Tuning a minibinder against an SCP2 domain

The starting design is a 91-residue minibinder that lays its second and third helices against a mostly helical patch of an SCP2 domain-containing protein from the TACK group. All structures here are computed, and every change in binding is a prediction rather than a measurement.

Target: MCGSMGRVKEEFSKIVEAMNSIEEARKLLQGWDKVLQFEIEGEEPFYLKVEGGEAKLFDGKHEKPDLTFKGPEEVFYKMATGELDPTKAYMMRKYQIVGPLPEAIKFGRVLDAVRKAR

Starting design: QDFLFNFDEEDPEERRRMIRVNLRAQREFIEEYEDDPDYDILRKLKKYLKEVDEEDDEEAYNFAESFYEFLRDYVPPSVVRRYERLVKKYA

The binder's Leu45, Phe63, Ser66 and Phe67 gather around the target's Met91, with Ser66 hydrogen-bonding to its backbone. On helix 2, Tyr48 hydrogen-bonds to the target's Asp85, while Asp40, Lys44 and Glu51 form salt bridges with its Arg109, Asp85 and Lys88, respectively. On helix 3, Glu65 and Glu69 pair with the target's Arg93, and Phe70, Asp73 and Tyr74 cover its Leu101 and Ile105. Each mutant changes the binder alone and is compared with the best design so far.

What are leucine 45 to tryptophan, glutamate 51 to lysine and phenylalanine 63 to leucine likely to do to binding? Likely diminish it. The mutant has no reliable placement on the target. Two side chains touching the target's Met91 change size, and a positive charge replaces the partner of its Lys88, so crowding or repulsion could be responsible.

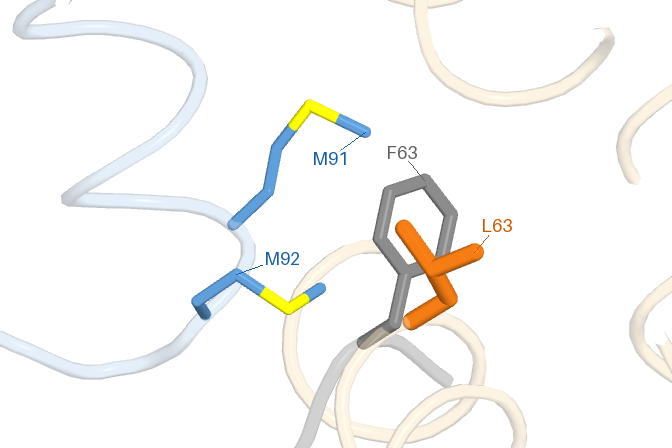
Phenylalanine 63 to leucine near Met91 and Met92, with the old side chain gray, the new one orange and target residues blue. Dashes in these pictures mark polar contacts in a single prediction; the discussion ignores those that don't recur across predictions.

Should phenylalanine 63 to isoleucine with glutamate 65 to tryptophan be avoided? Not necessarily; the prediction is neutral. Ile63 still rests against the target's Met91 and Met92, suggesting that a ring is not essential there. Trp65 gives up the salt bridge and only grazes the target's Arg93, and helix 2 loses some contacts. The starting design stays.

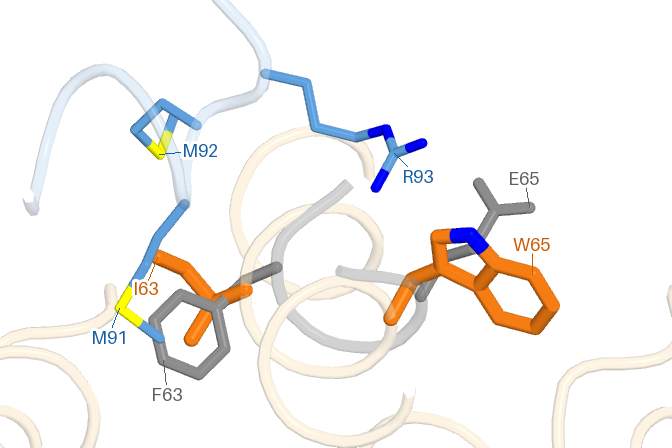
Phenylalanine 63 to isoleucine and glutamate 65 to tryptophan, beside the target's Met91, Met92 and Arg93.

What outcome would you expect from isoleucine 41 to alanine, phenylalanine 63 to methionine and glutamate 69 to methionine? Binding is likely much impaired, and the pose becomes uncertain. Ile41 had no steady target contact, so the likelier causes are a floppier side chain against the target's methionines or the missing charge opposite its Arg93.

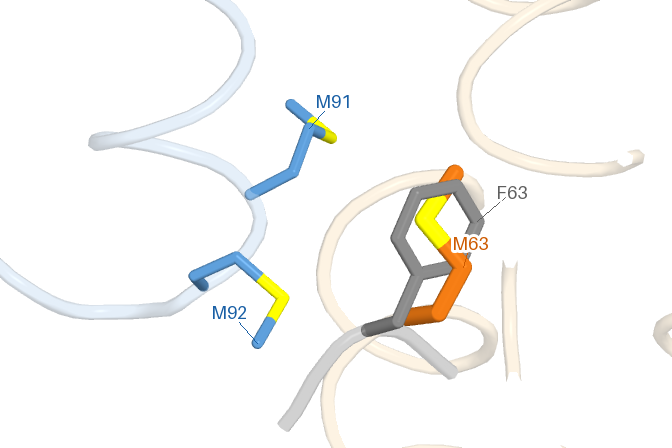
Phenylalanine 63 to methionine, beside the target's Met91 and Met92.

If glutamate 65 to aspartate, serine 66 to threonine, phenylalanine 67 to valine and glutamate 69 to isoleucine were made, would you expect a stronger or weaker binder? Weaker, by prediction, with no dependable pose. All four touched the target's Met91 or Arg93. Threonine, valine and isoleucine also branch close to the backbone, which may strain this stretch of helix.

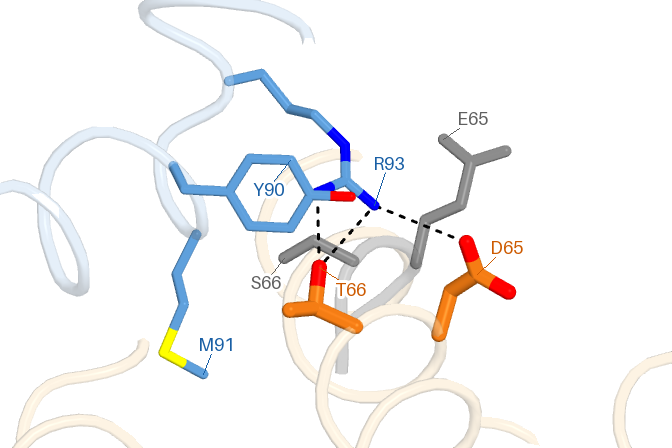
Serine 66 to threonine and glutamate 65 to aspartate, with the target's Tyr90, Met91 and Arg93.

How is binding likely to respond to aspartate 40 to leucine, leucine 45 to glycine, tyrosine 48 to leucine and phenylalanine 63 to arginine? It likely falls sharply, and no clear pose emerges. The changes remove the polar partners at 40 and 48, strip a side chain from the target's Met91 and put a charge beside that oily residue. Any could be costly.

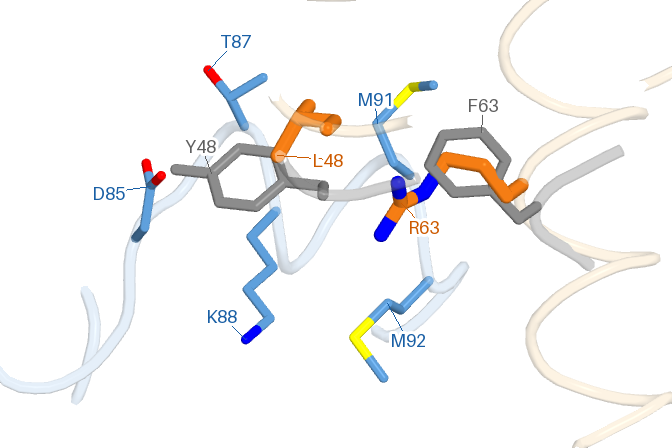
Tyrosine 48 to leucine and phenylalanine 63 to arginine, with the target's Asp85, Thr87, Lys88, Met91 and Met92.

Should serine 66 to glycine with glutamate 69 to lysine be avoided? Yes, predicted binding drops, and the placement is unsettled. Glycine has no hydroxyl to offer the backbone of the target's Met91, and lysine brings a like charge toward its Arg93, a plausible double penalty.

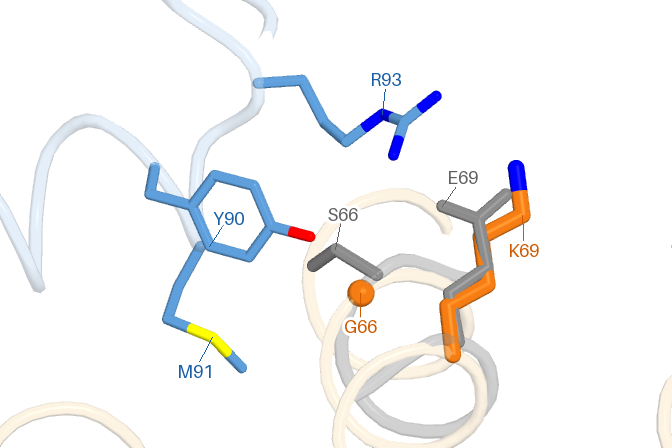
Serine 66 to glycine and glutamate 69 to lysine, near the target's Tyr90, Met91 and Arg93.

What is the expected result of tyrosine 48 to glutamate, serine 66 to methionine and glutamate 69 to tyrosine? Likely far poorer binding, without a trustworthy pose. An acid replaces the hydrogen-bond donor facing the target's acidic Asp85, which may repel it. The serine hydroxyl at its Met91 and one charge at its Arg93 disappear too.

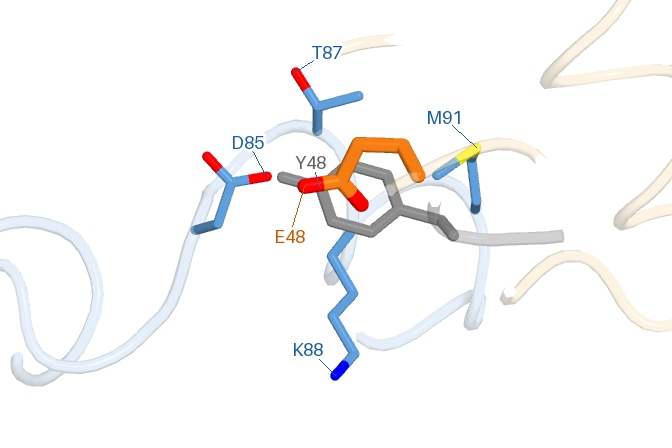
Tyrosine 48 to glutamate, among the target's Asp85, Thr87, Lys88 and Met91.

Would tyrosine 48 to histidine, aspartate 73 to glycine and arginine 85 to glutamate make a stronger or weaker binder? Stronger, in the prediction. His48 keeps the hydrogen bond to the target's Asp85 and still lies against its Thr87 and Lys88, suggesting that a smaller polar ring can do tyrosine's job. Gly73 only brushes the target's Leu101 and Pro102, the binder's Glu85 makes no steady contact, and its Lys44 loses a salt bridge. These contacts don't explain the gain, but all three changes carry forward.

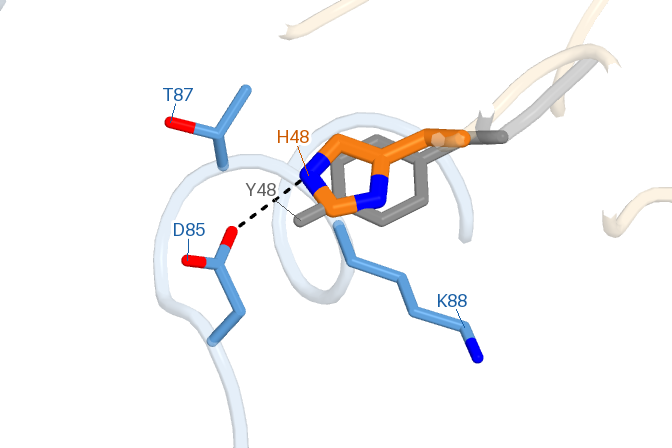
Tyrosine 48 to histidine, with the target's Asp85, Thr87 and Lys88.

What are methionine 18 to phenylalanine and phenylalanine 70 to lysine likely to do? Likely diminish binding greatly, leaving the pose in doubt. Phe70 was resting on the target's Ile105, a nonpolar surface that probably suits lysine poorly. Met18 had no steady target contact, though a ring there might disturb the binder's fold.

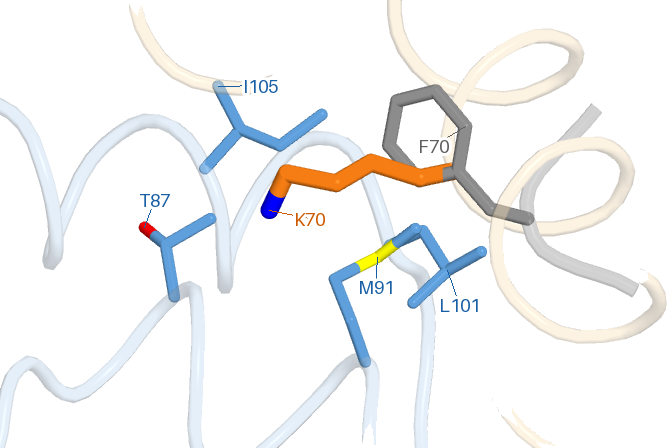
Phenylalanine 70 to lysine, near the target's Thr87, Met91, Leu101 and Ile105.

Should valine 52 to leucine with phenylalanine 70 to leucine be avoided? No, predicted binding rises. Leu70 settles against the target's Tyr90 instead of its Ile105, and the binder's Tyr74 gains a hydrogen bond to the target's Arg109. Leu52, like the valine, just skims the target's Met92. A smaller hydrophobic residue at 70 may let helix 3 seat better, although neither change is tested alone. This becomes the best design so far.

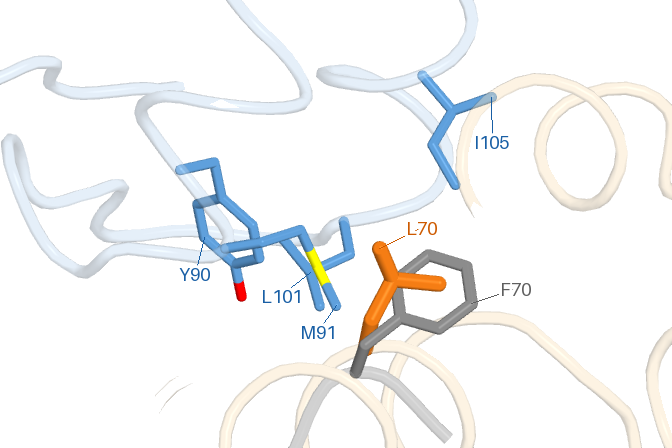
Phenylalanine 70 to leucine, among the target's Tyr90, Met91, Leu101 and Ile105.

What would you expect from glutamate 51 to asparagine, glutamate 65 to leucine, phenylalanine 67 to tyrosine and glutamate 69 to tyrosine? Binding is likely much impaired, and no firm pose is found. Both acids facing the target's Arg93 go at once, and a hydroxyl appears near its Met91, where it may lack a partner.

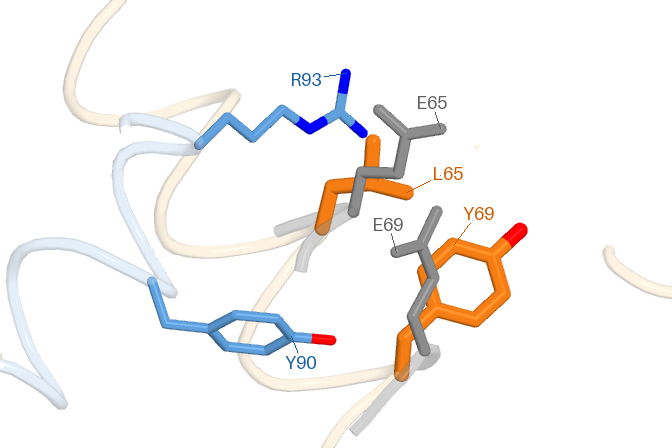
Glutamate 69 to tyrosine and glutamate 65 to leucine, with the target's Tyr90 and Arg93.

With glutamate 51 to lysine, glutamate 59 to aspartate, glutamate 65 to aspartate and leucine 70 to alanine, is the binder stronger or weaker? It is predicted to be much weaker. The aspartates keep their predecessors' contacts with the target's Met92 and Arg93. But Lys51 sits near the target's equally positive Lys88, Ala70 no longer reaches its Tyr90, and the binder's Tyr74 loses its hydrogen bond. Repulsion and lost packing are the natural suspects.

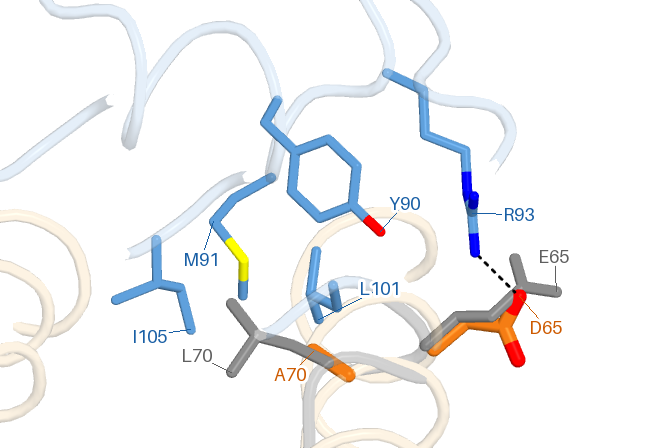
Leucine 70 to alanine and glutamate 65 to aspartate, with the target's Tyr90, Met91, Arg93, Leu101 and Ile105.

What is glutamate 65 to tryptophan with glutamate 69 to aspartate likely to do to binding? Likely very little. Both salt bridges to the target's Arg93 vanish, as does the hydrogen bond from the binder's Tyr74, and Asp69 hardly reaches the target's Leu101. Trp65, however, lies against the arginine, and an aromatic face on that positive side chain may compensate. The changes are not kept.

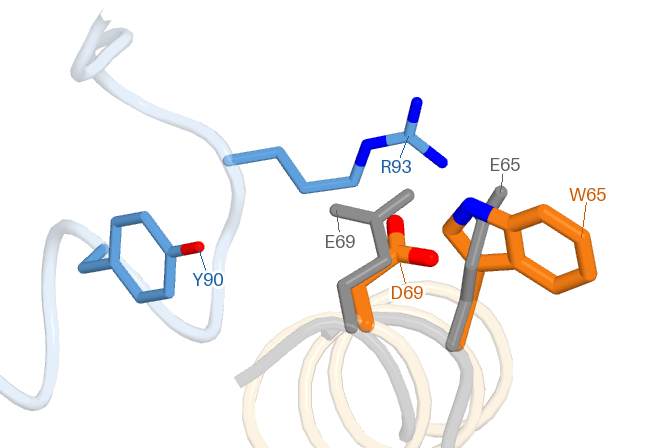
Glutamate 69 to aspartate and glutamate 65 to tryptophan, beside the target's Tyr90 and Arg93.

Should leucine 45 to methionine with glutamate 65 to methionine be avoided? Not necessarily; predicted binding is about level. Met45 stays on the target's Met91, while Met65 trades a salt bridge for a glancing touch on its Arg93. New contacts with the target's Asp85, Thr87 and Tyr90 may offset the packing lost around its Met92. The best design so far stands.

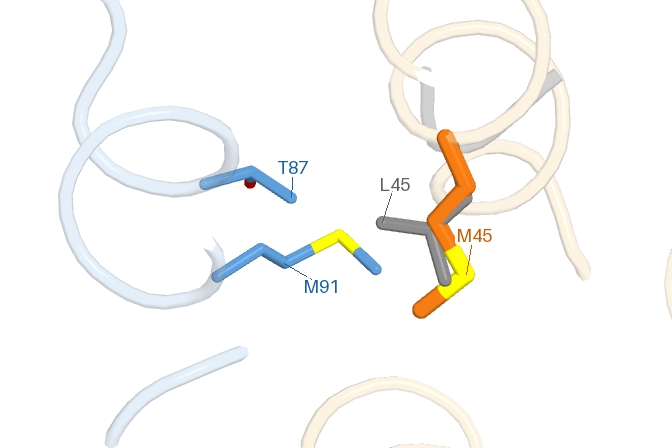
Leucine 45 to methionine, near the target's Thr87 and Met91.

What outcome is expected for isoleucine 41 to tryptophan, phenylalanine 63 to methionine, glutamate 65 to aspartate and glutamate 69 to glutamine? Likely far poorer binding. Met63 and Asp65 keep the old contacts, but neither Trp41 nor Gln69 holds onto the target. The binder's Asn62 gains a backbone hydrogen bond to the target's Met92, while Leu70 leaves the target's Tyr90 and Tyr74 loses its bond to Arg109. The loosening along helix 3 may outweigh that gain.

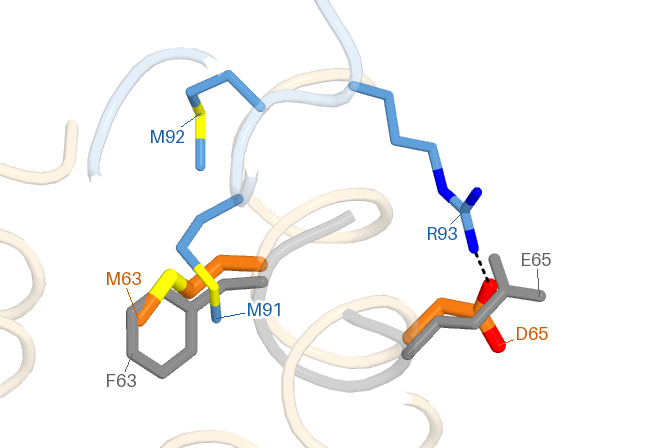
Phenylalanine 63 to methionine and glutamate 65 to aspartate, with the target's Met91, Met92 and Arg93.

Would glutamate 59 to glutamine, serine 66 to aspartate, glutamate 69 to arginine and tyrosine 74 to phenylalanine give a stronger or weaker binder? Much weaker, by prediction, with an uncertain pose. The hydroxyls that bonded to the target's Met91 backbone and Arg109 are gone. An acid against Met91 and an arginine facing the target's Arg93 probably add to the cost.

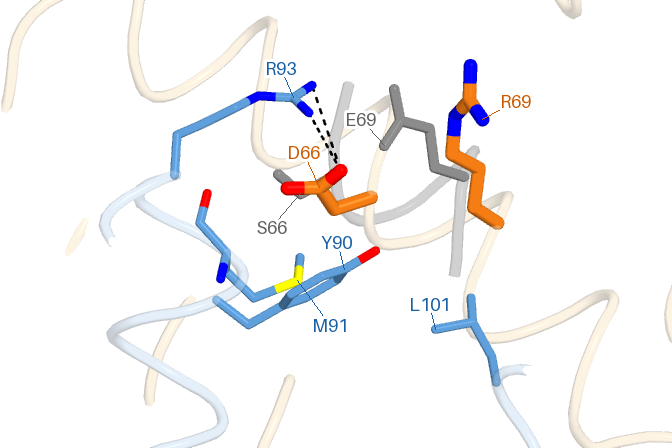
Serine 66 to aspartate and glutamate 69 to arginine, near the target's Tyr90, Met91, Arg93 and Leu101.

What are aspartate 11 to serine, glutamate 65 to tryptophan, valine 75 to methionine and proline 77 to lysine likely to do to binding? Likely enhance it. Trp65 leans on the target's Arg93 in place of a salt bridge, the binder's Glu69 loses its bridge too, and Asn62 gains a hydrogen bond to the backbone of the target's Met92. The other three positions have no steady target contact. Since earlier mutants with Trp65 were neutral, these three may help indirectly through the binder's fold. All four carry forward.

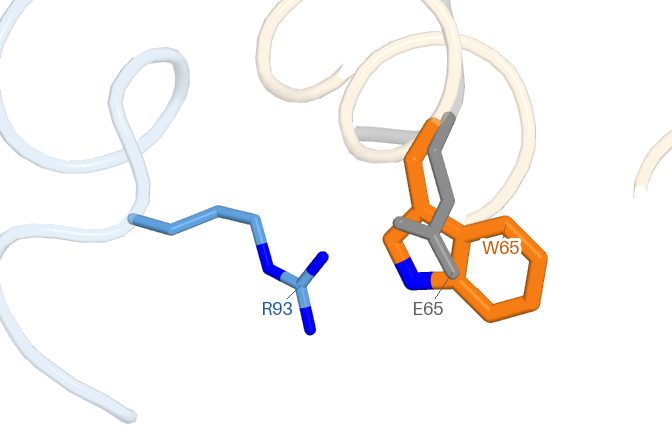
Glutamate 65 to tryptophan, beside the target's Arg93.

Should glutamate 51 to serine with phenylalanine 67 to glutamine be avoided? Yes, predicted binding drops steeply. Ser51 is as marginal at the target's Lys88 as the glutamate was. Gln67 still touches the target's Met91, but a polar amide is probably a poor substitute for a hydrophobic ring. The binder's Asn62 also loses its hold on the target's Met92, though Glu69 gains a hydrogen bond to the target's Tyr90.

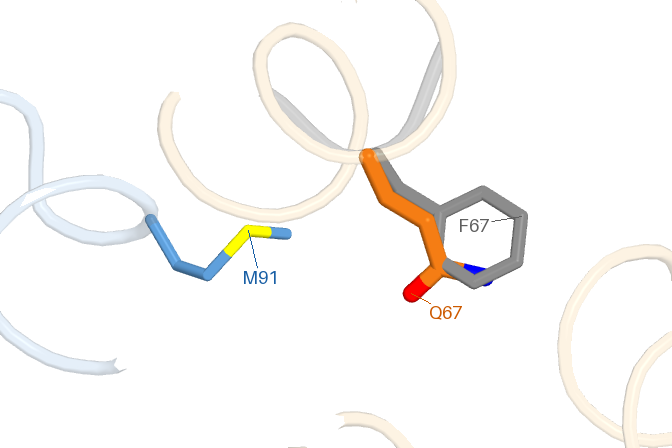
Phenylalanine 67 to glutamine, beside the target's Met91.

What would you expect from glutamate 59 to methionine, asparagine 62 to alanine and serine 66 to leucine? Binding is likely much impaired, with no convincing pose. Glu59 had rested on the target's Met92, and Asn62 and Ser66 had hydrogen-bonded to the backbone of its Met92 and Met91. Alanine and leucine side chains cannot make those bonds, which may be why extra hydrophobic surface does not help.

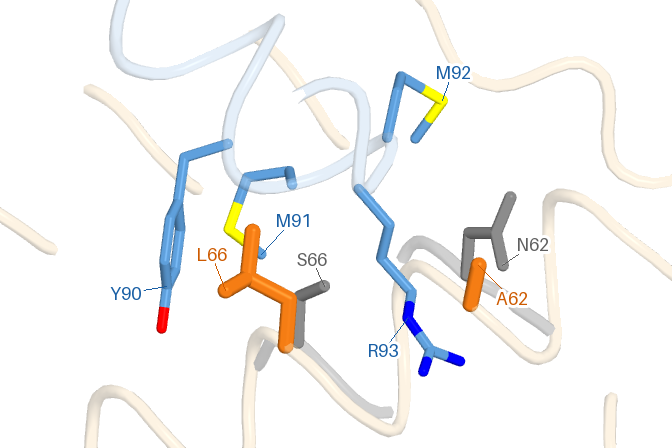
Serine 66 to leucine and asparagine 62 to alanine, overlaid on the earlier design's pose with the target's Tyr90, Met91, Met92 and Arg93.

The best design overall combines the three sets of changes carried forward, giving it Ser11, His48, Leu52, Trp65, Leu70, Gly73, Met75, Lys77 and Glu85. It is predicted to bind far better than the start, and its modelled interface is confident.

Final design: QDFLFNFDEESPEERRRMIRVNLRAQREFIEEYEDDPDYDILRKLKKHLKELDEEDDEEAYNFAWSFYELLRGYMPKSVVRRYEELVKKYA

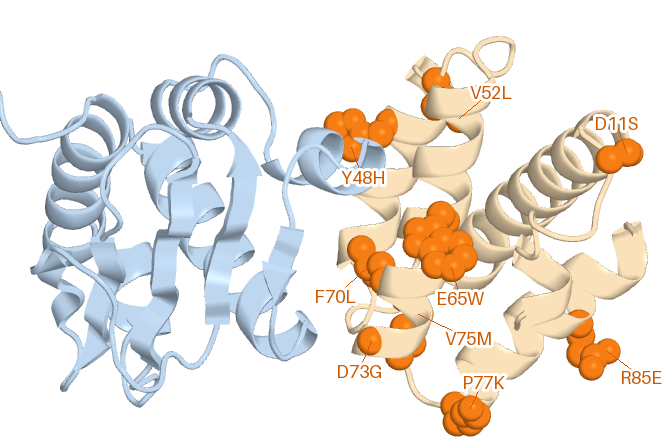
The final complex, with the target pale blue, the binder pale orange and side chains that differ from the start as orange spheres.

Because every mutant combines changes, the lessons for single positions are inferences. The predictions favor a hydrophobic cradle for the target's Met91 and Met92, built from the binder's Leu45, Phe63 and Phe67; methionine at 45 and isoleucine at 63 appear tolerable. Beside it they favor side chains that hydrogen-bond to the target's backbone, Asn62 and especially Ser66, since every mutant replacing that serine fares worse.

Around this core, the predictions favor a hydrogen-bonding ring at 48 for the target's Asp85, leucine at 70 against its Tyr90, and tyrosine at 74 to cover its Pro102 and Ile105 and bond to its Arg109. The binder's Asp40 also pairs with that arginine, and Lys44 ends up paired with the target's Asp112, though close to its Arg115. The target's Arg93 accepts either glutamate or tryptophan at 65. Only mutants with an acid at 69 hold their ground, even though the final design has no salt bridge there.

The predictions argue against positive charges at the binder's 51 and 69, an acid at 48, polar or charged replacements at 63 and 67, and either lysine or a side chain as small as alanine at 70.